# Redesigning an antibody against ribosomal protein L29

A glutamate reaches out from a helix of the target, and the antibody's heavy chain rings it with hydrogen bonds. The target is 50S ribosomal protein L29 from a Micrarchaeota archaeon. Every structure and binding effect described here is a computer prediction, not a measurement.

Target sequence: MAVIKKNELKEMSAKAAQAKIADLEKAILELHGEGKREKVKPLRRTIAKLKTHIGQVMASTGEKPKV

Starting antibody Fv: VH: QVQLVESGGGVVQPGGSLRLSCAASGFTFSDNSMHWVRQVPGKGLEWVAIILKTLNLKYYADSVQGRFTISRDNSKKTLFLRMNSLRAEDTAVYYCAKKDRGQRFFAYWGQGTLVTVSS VL: DIQMTQSPSTLSASVGDRVTITCRASQGISNYLAWYQQKPGKAPKLLIYKASNLQSGVPSRFSGSGSGTEFTLTITSLQPEDFATYYCQQDYDDTTFGQGTKVEIK

That glutamate is Glu30. The heavy chain also holds the target's Glu34, while the light chain meets the stretch from Gly35 to Glu38. Numbering is sequential along each chain and follows no antibody scheme. Each variant is built on and compared with the parent sequence, the best design so far.

## Heavy-chain L52P and T54A

Heavy-chain Leu52 rests on the target's Glu30 and Leu31, while Thr54 lies against Lys26 and Ala27 and hydrogen-bonds to Glu30. If you make these replacements, predicted binding drops sharply. No reliable complex emerges, perhaps because proline distorts CDR-H2 and alanine lacks a hydroxyl.

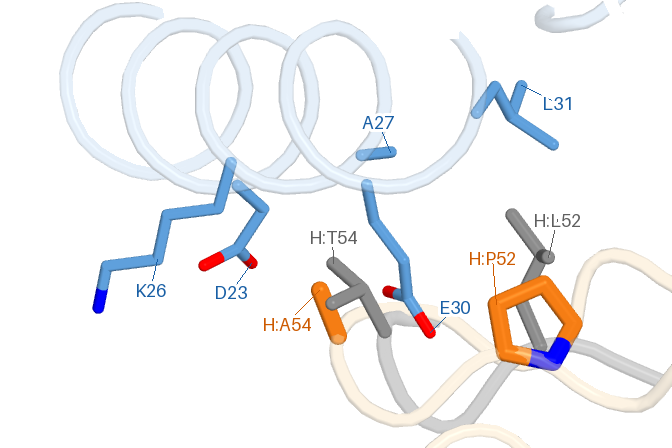
Heavy-chain L52P and T54A near Glu30 and Leu31, with old side chains gray, new ones orange and target residues blue. Throughout, dashed lines are the polar contacts of just the one model drawn; some don't hold up in repeat predictions, and the text doesn't count them.

## Heavy-chain T54S and L57N, light-chain D91P

Heavy-chain Thr54 bonds to the target's Glu30, Leu57 leans on Leu43, and light-chain Asp91 grazes Gly33 through Gly35. Given these replacements, the variant is expected to bind far less well than the parent sequence. Its placement is uncertain; lost hydrophobic contact or a kinked CDR-L3 could be responsible.

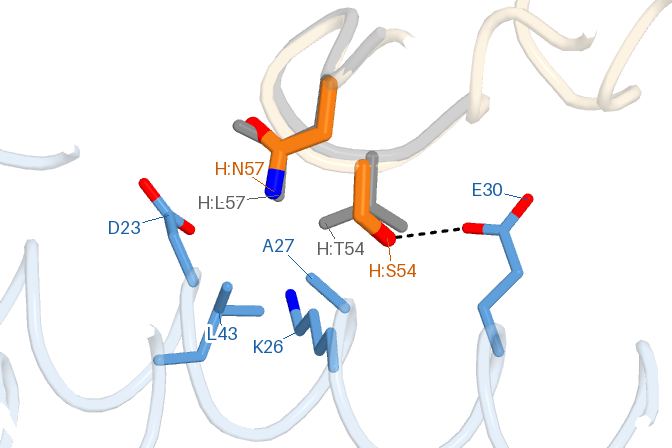
Heavy-chain T54S and L57N near the target's Glu30 and Leu43.

## Heavy-chain L57R and K99P, light-chain Y92N

Heavy-chain Leu57 touches the target's Leu43, Lys99 forms a salt bridge with Glu34, and light-chain Tyr92 lies along Arg37, hydrogen-bonding to it. The replacements make modelled binding much weaker. With no trustworthy structure, the cause stays unclear.

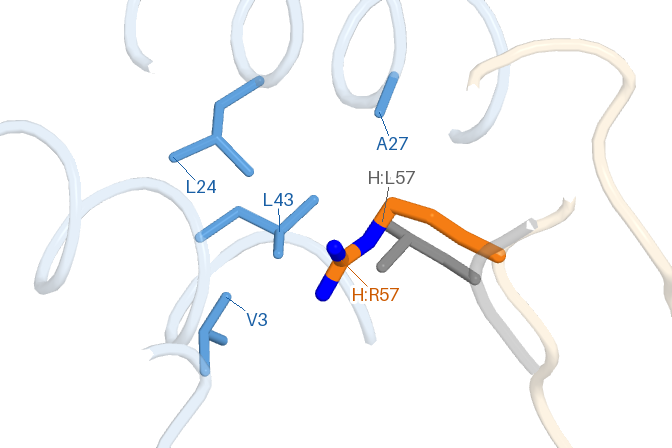
Heavy-chain L57R near the target's Leu24 and Leu43.

## Heavy-chain L52M and L57Q

These heavy-chain leucines cover the target's Leu31 and Leu43, respectively. Basically, replacing both pushes predicted binding far downward. No clear binding arrangement appears, and flexible methionine and polar glutamine may suit this hydrophobic patch poorly.

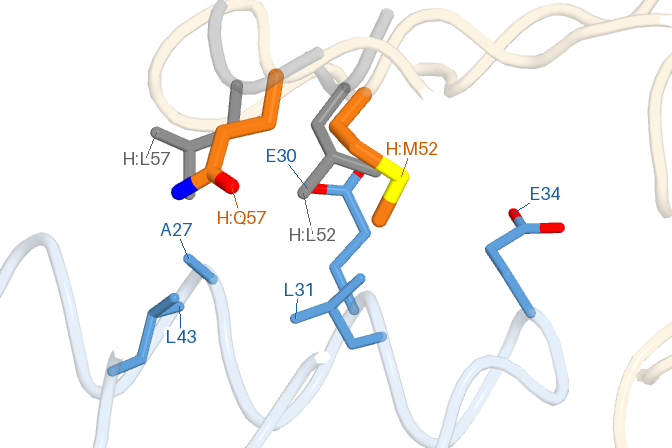
Heavy-chain L52M and L57Q near the target's Leu31 and Leu43.

## Heavy-chain I50V and Y59I, light-chain D91N and D94R

Heavy-chain Ile50 contacts the target's Glu34, and Tyr59 contacts Leu31 and Lys39. Light-chain Asp91 skims Gly33 through Gly35, while Asp94 pairs with Lys36 but sits near the like-charged Glu38. For this variant, computed binding deteriorates.

Asn91 bonds to Glu34's backbone and Arg94 switches its salt bridge to Glu38. However, Val50 loses steady contact and Ile59 trades Leu31 for Lys36, so poorer packing may outweigh the gains.

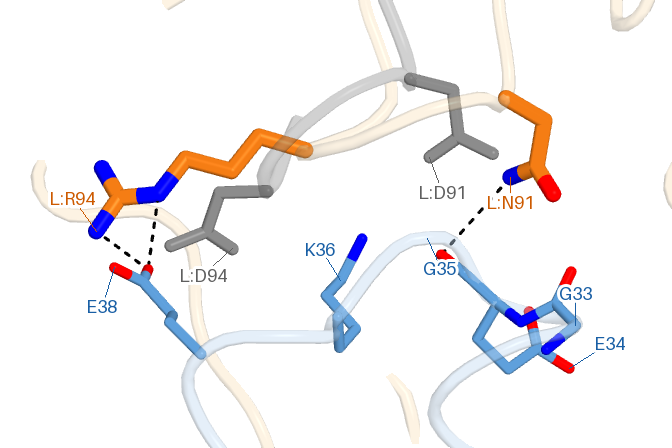
Light-chain D91N and D94R near the target's Glu34, Lys36 and Glu38.

## Heavy-chain S33R and T54D, light-chain D91T and D94I

Heavy-chain Ser33 and Thr54 both bond to the target's Glu30. Light-chain Asp91 brushes Gly35, and Asp94 pairs with Lys36. If you make these replacements, expected binding falls steeply. The complex is poorly defined; Arg33 may crowd Glu30 while Asp54 repels it.

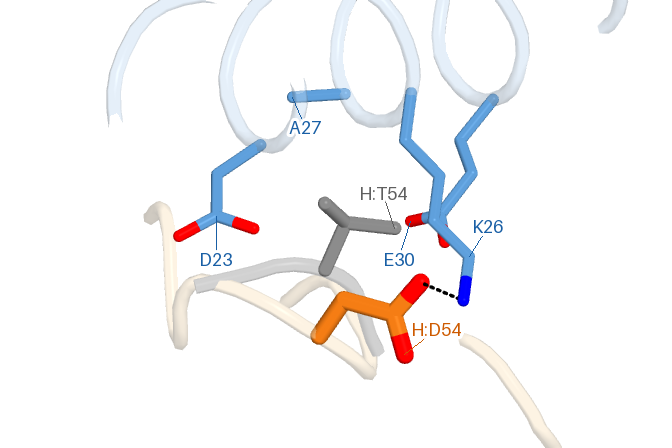
Heavy-chain T54D near the target's Asp23 and Glu30.

## Heavy-chain N56G and R101G

Neither heavy-chain Asn56 nor Arg101 touches the target consistently. Given these replacements, the variant is expected to roughly equal the parent sequence in binding. The glycines make no lasting contact either, suggesting both positions lie outside the interface. The parent sequence stays.

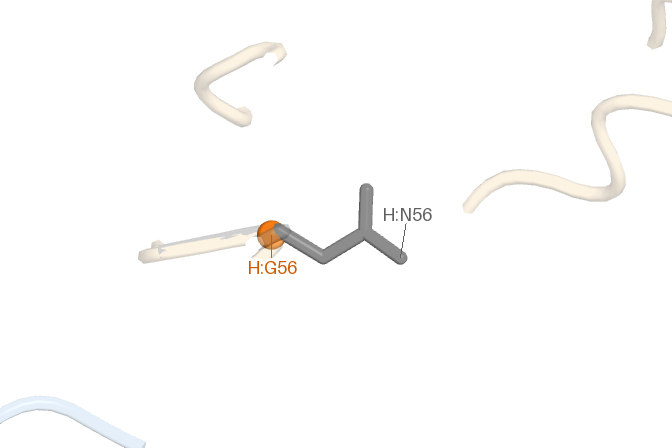
Heavy-chain N56G, with no target residue close enough to draw.

## Heavy-chain R104H, light-chain D93G

Heavy-chain Arg104 bonds to the backbone of the target's His32, and light-chain Asp93 sits near the like-charged Glu38. The replacements make predicted binding weaker.

His104 rests on Gly33 without that bond, and Gly93 hardly reaches the target. Light-chain Tyr92 stops packing against Arg37, while Asp94 leaves Gly35 and Lys36 for Lys39. These shifts may cost more than removing the repulsion saves.

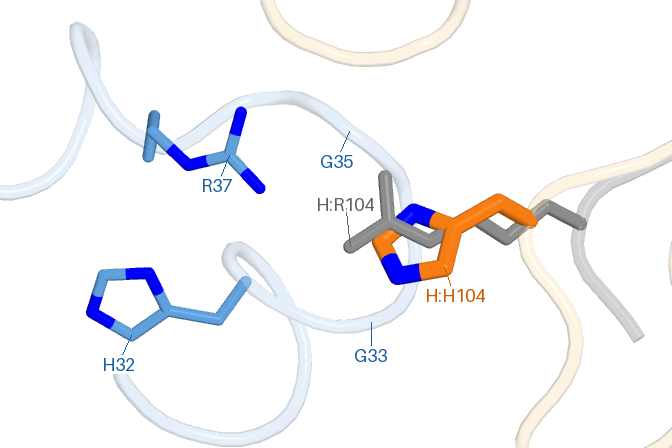
Heavy-chain R104H near the target's His32 and Gly33.

## Light-chain D91N, Y92E, D93N and D94T

Light-chain Asp91 grazes the target's Gly33 through Gly35, and Tyr92 holds Arg37. Asp93 and Asp94 both sit near Glu38, with Asp94 also pairing with Lys36. Basically, these replacements push modelled binding upward, and the variant becomes the parent sequence.

Asn91 bonds to Glu34's backbone and Glu92 forms a salt bridge with Arg37. Neutral Asn93 and Thr94 no longer repel Glu38, although the bonds from positions 94 and 95 to Lys36 disappear. Better charge matching is a plausible explanation, with no single replacement isolated.

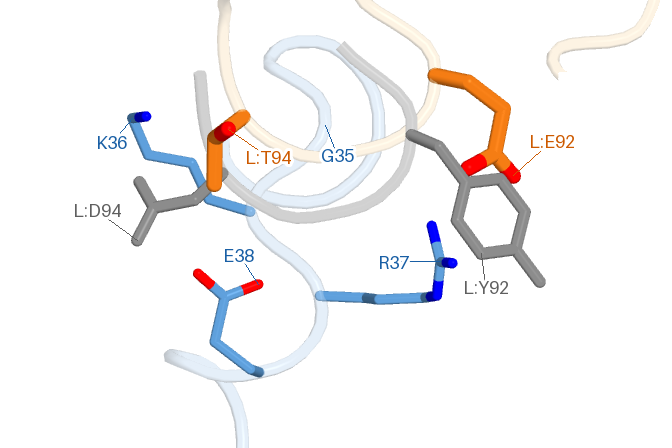
Light-chain Y92E and D94T near the target's Arg37 and Glu38.

## Heavy-chain T54I and K99V

Heavy-chain Thr54 touches the target's Asp23, Lys26 and Ala27 and bonds to Glu30, while Lys99 pairs with Glu34. For this variant, predicted binding improves, and both replacements carry forward.

Ile54 keeps the packing and bonds to Glu30 through its backbone. Val99 touches Glu34 without a salt bridge. Heavy-chain Ser33 now meets Glu34 too, and Arg104 gains a backbone bond to Gly33 and contact with Gly35. A closer fit may more than repay the lost charge pair.

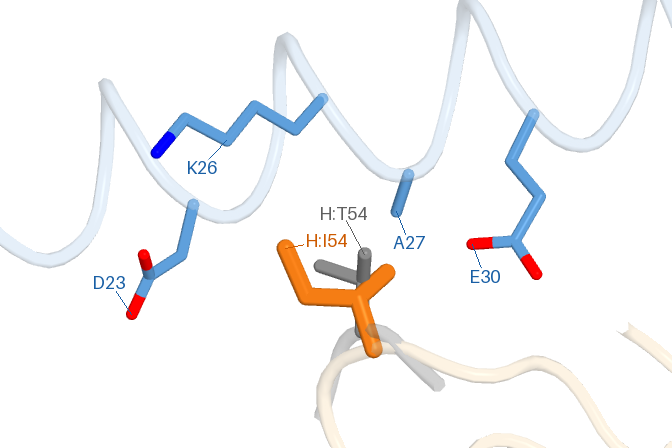
Heavy-chain T54I near the target's Lys26, Ala27 and Glu30.

## Heavy-chain S33T and Y59W

Heavy-chain Ser33 bonds to the target's Glu30 and touches Glu34, and Tyr59 covers Leu31 and Lys39. If you make these replacements, computed binding goes down.

Thr33 adds packing against Glu30, and Trp59 extends to Met1 and Leu43. Yet backbone bonds vanish from heavy-chain Ile54 and Arg104 and light-chain Glu92, suggesting the added bulk nudges the partners out of register.

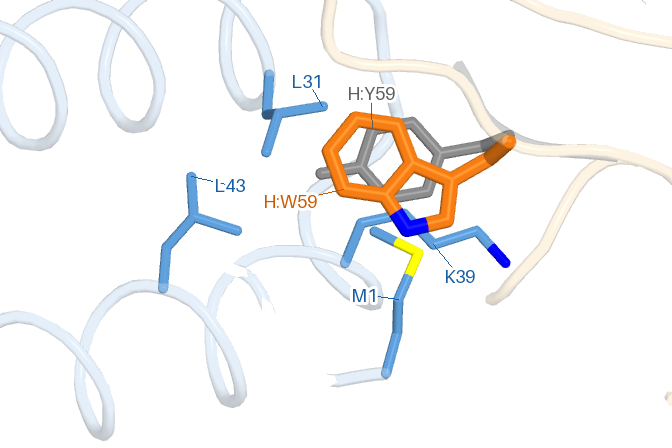
Heavy-chain Y59W near the target's Met1, Leu31, Lys39 and Leu43.

## Heavy-chain S33H and H35Y, light-chain T94H

Heavy-chain Ser33 and His35 bond to the target's Glu30 and Glu34, respectively, and light-chain Thr94 now has a backbone bond to Glu38. Given these replacements, the variant is expected to fall far short of the parent sequence in binding. It finds no convincing placement, possibly because the larger side chains crowd the glutamates.

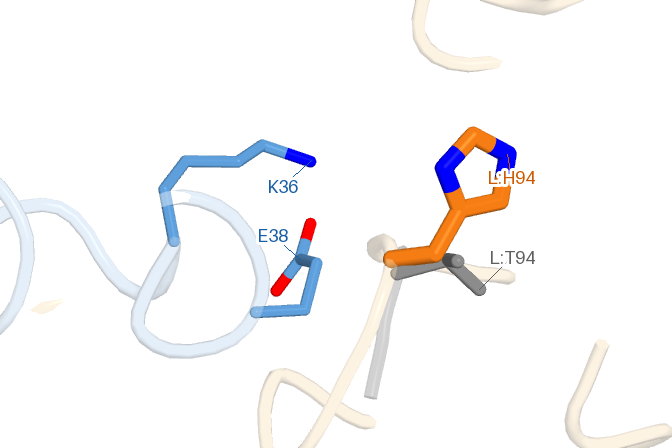
Light-chain T94H laid onto the parent sequence's pose, near the target's Lys36 and Glu38.

## Heavy-chain I54T and G102Y, light-chain T95Y

Heavy-chain Ile54 lies against the target's Asp23, Lys26 and Ala27, and Gly102 skims Gly33. Light-chain Thr95 is again bonded to Lys36. The replacements make predicted binding much weaker. No dependable structure results. Since earlier parent sequences accommodate Thr54, the bulky tyrosines are the likelier cause.

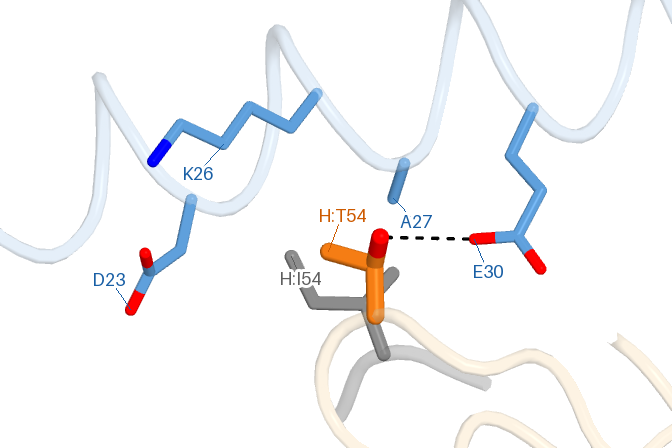
Heavy-chain I54T near the target's Ala27 and Glu30.

## Heavy-chain K53H and I54T, light-chain E92W

Heavy-chain Lys53 and Ile54 hold the target's Glu30 through backbone bonds, and light-chain Glu92 pairs with Arg37. Basically, these replacements push expected binding upward, giving a new parent sequence.

His53 and Thr54 each add a side-chain hydrogen bond to Glu30. Trp92 gives up the salt bridge but keeps the backbone bond and lies against Arg37, joined by light-chain Tyr32. Neutral donors suit a carboxylate and aromatic rings suit arginine, so either site could explain the gain.

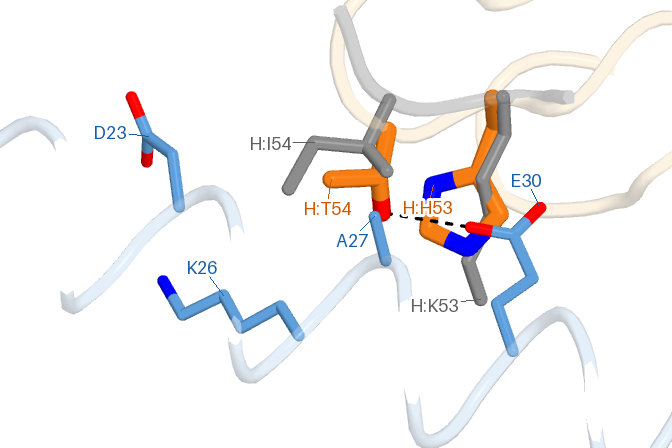
Heavy-chain K53H and I54T near the target's Lys26 and Glu30.

## Light-chain T94D and T95P

Light-chain Thr94 bonds through its backbone to the target's Glu38, and Thr95 bonds to Lys36. For this variant, predicted binding deteriorates greatly. The arrangement is uncertain, but aspartate may renew the repulsion with Glu38, and proline cannot donate a hydrogen bond.

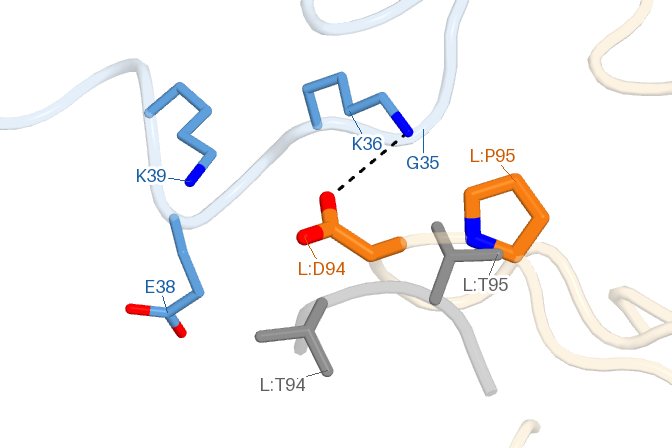
Light-chain T94D and T95P near the target's Lys36 and Glu38.

## Heavy-chain T54S and L57T

Heavy-chain Thr54 grips the target's Glu30 and rests on Lys26 and Ala27, while Leu57 touches Leu43. If you make these replacements, modelled binding plunges.

The antibody docks differently, with Ser54 bonding to Glu8 and Lys20, and Thr57 to Asp23. The smaller side chains may offer too little hydrophobic surface to hold the original position.

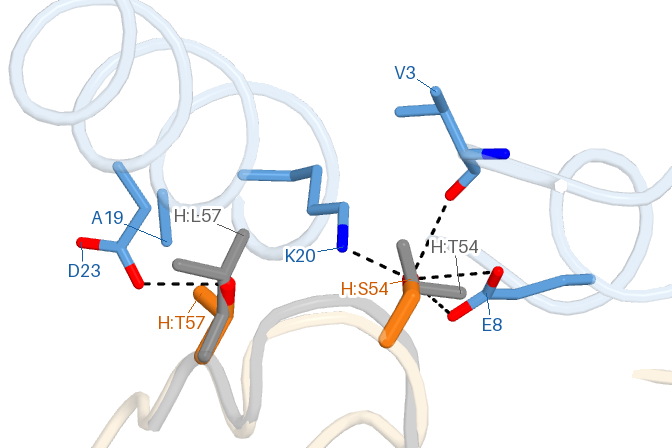
Heavy-chain T54S and L57T, with the old binder laid onto the new pose, near the target's Glu8, Lys20 and Asp23.

## Heavy-chain L52F and G102A, light-chain N91L

Heavy-chain Leu52 rests on the target's Glu30 and Leu31, Gly102 brushes Gly33, and light-chain Asn91 touches Gly35. Given these replacements, the variant is expected to bind much more weakly than the parent sequence. No credible complex forms, perhaps because each replacement adds bulk where space is tight.

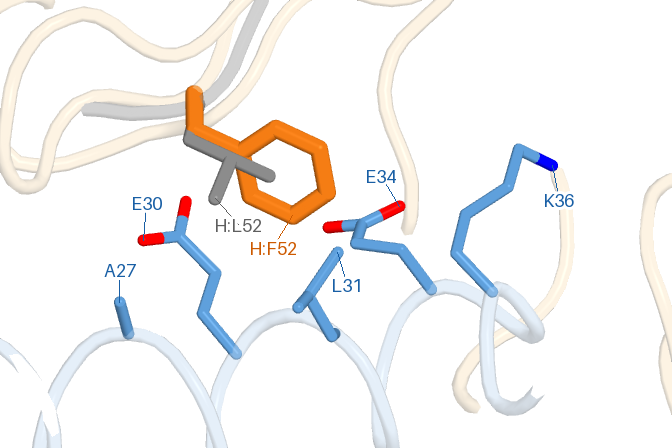
Heavy-chain L52F near the target's Glu30 and Leu31.

## The final design and the target's preferences

The best design is the variant that introduces heavy-chain K53H and I54T with light-chain E92W: VH: QVQLVESGGGVVQPGGSLRLSCAASGFTFSDNSMHWVRQVPGKGLEWVAIILHTLNLKYYADSVQGRFTISRDNSKKTLFLRMNSLRAEDTAVYYCAKVDRGQRFFAYWGQGTLVTVSS VL: DIQMTQSPSTLSASVGDRVTITCRASQGISNYLAWYQQKPGKAPKLLIYKASNLQSGVPSRFSGSGSGTEFTLTITSLQPEDFATYYCQQNWNTTTFGQGTKVEIK

Overall, it differs from the start by heavy-chain K53H and K99V and light-chain D91N, Y92W, D93N and D94T. Its predicted binding is far better, and its interface is modelled with confidence.

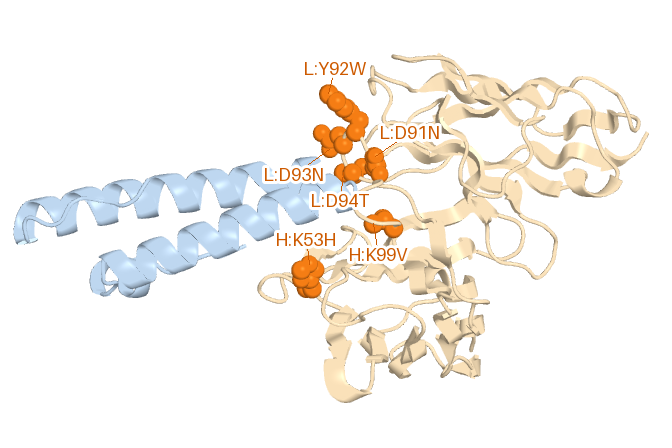
The final complex, with the target pale blue, the binder pale orange and side chains that differ from the start as orange spheres.

Because replacements always come in groups, each position's role is an inference. The predictions favor hydrogen-bond donors around the target's Glu30, supplied by heavy-chain Ser33, His53 and Thr54. Glu34 takes a bond from heavy-chain His35 and packing from Ile50 and Val99, with no salt bridge required. The Leu31 and Leu43 patch suits heavy-chain Leu52, Leu57 and Tyr59, while Arg104 follows the backbone at Gly33 and Gly35.

On the light chain, the predictions favor an aromatic residue at 92 against the target's Arg37, neutral polar residues at 91, 93 and 94, and Thr95 facing Lys36. They argue against acids beside Glu30 or Glu38, prolines in the contact loops, polar residues at heavy-chain 57, and extra bulk at heavy-chain 33, 35, 52 or 102.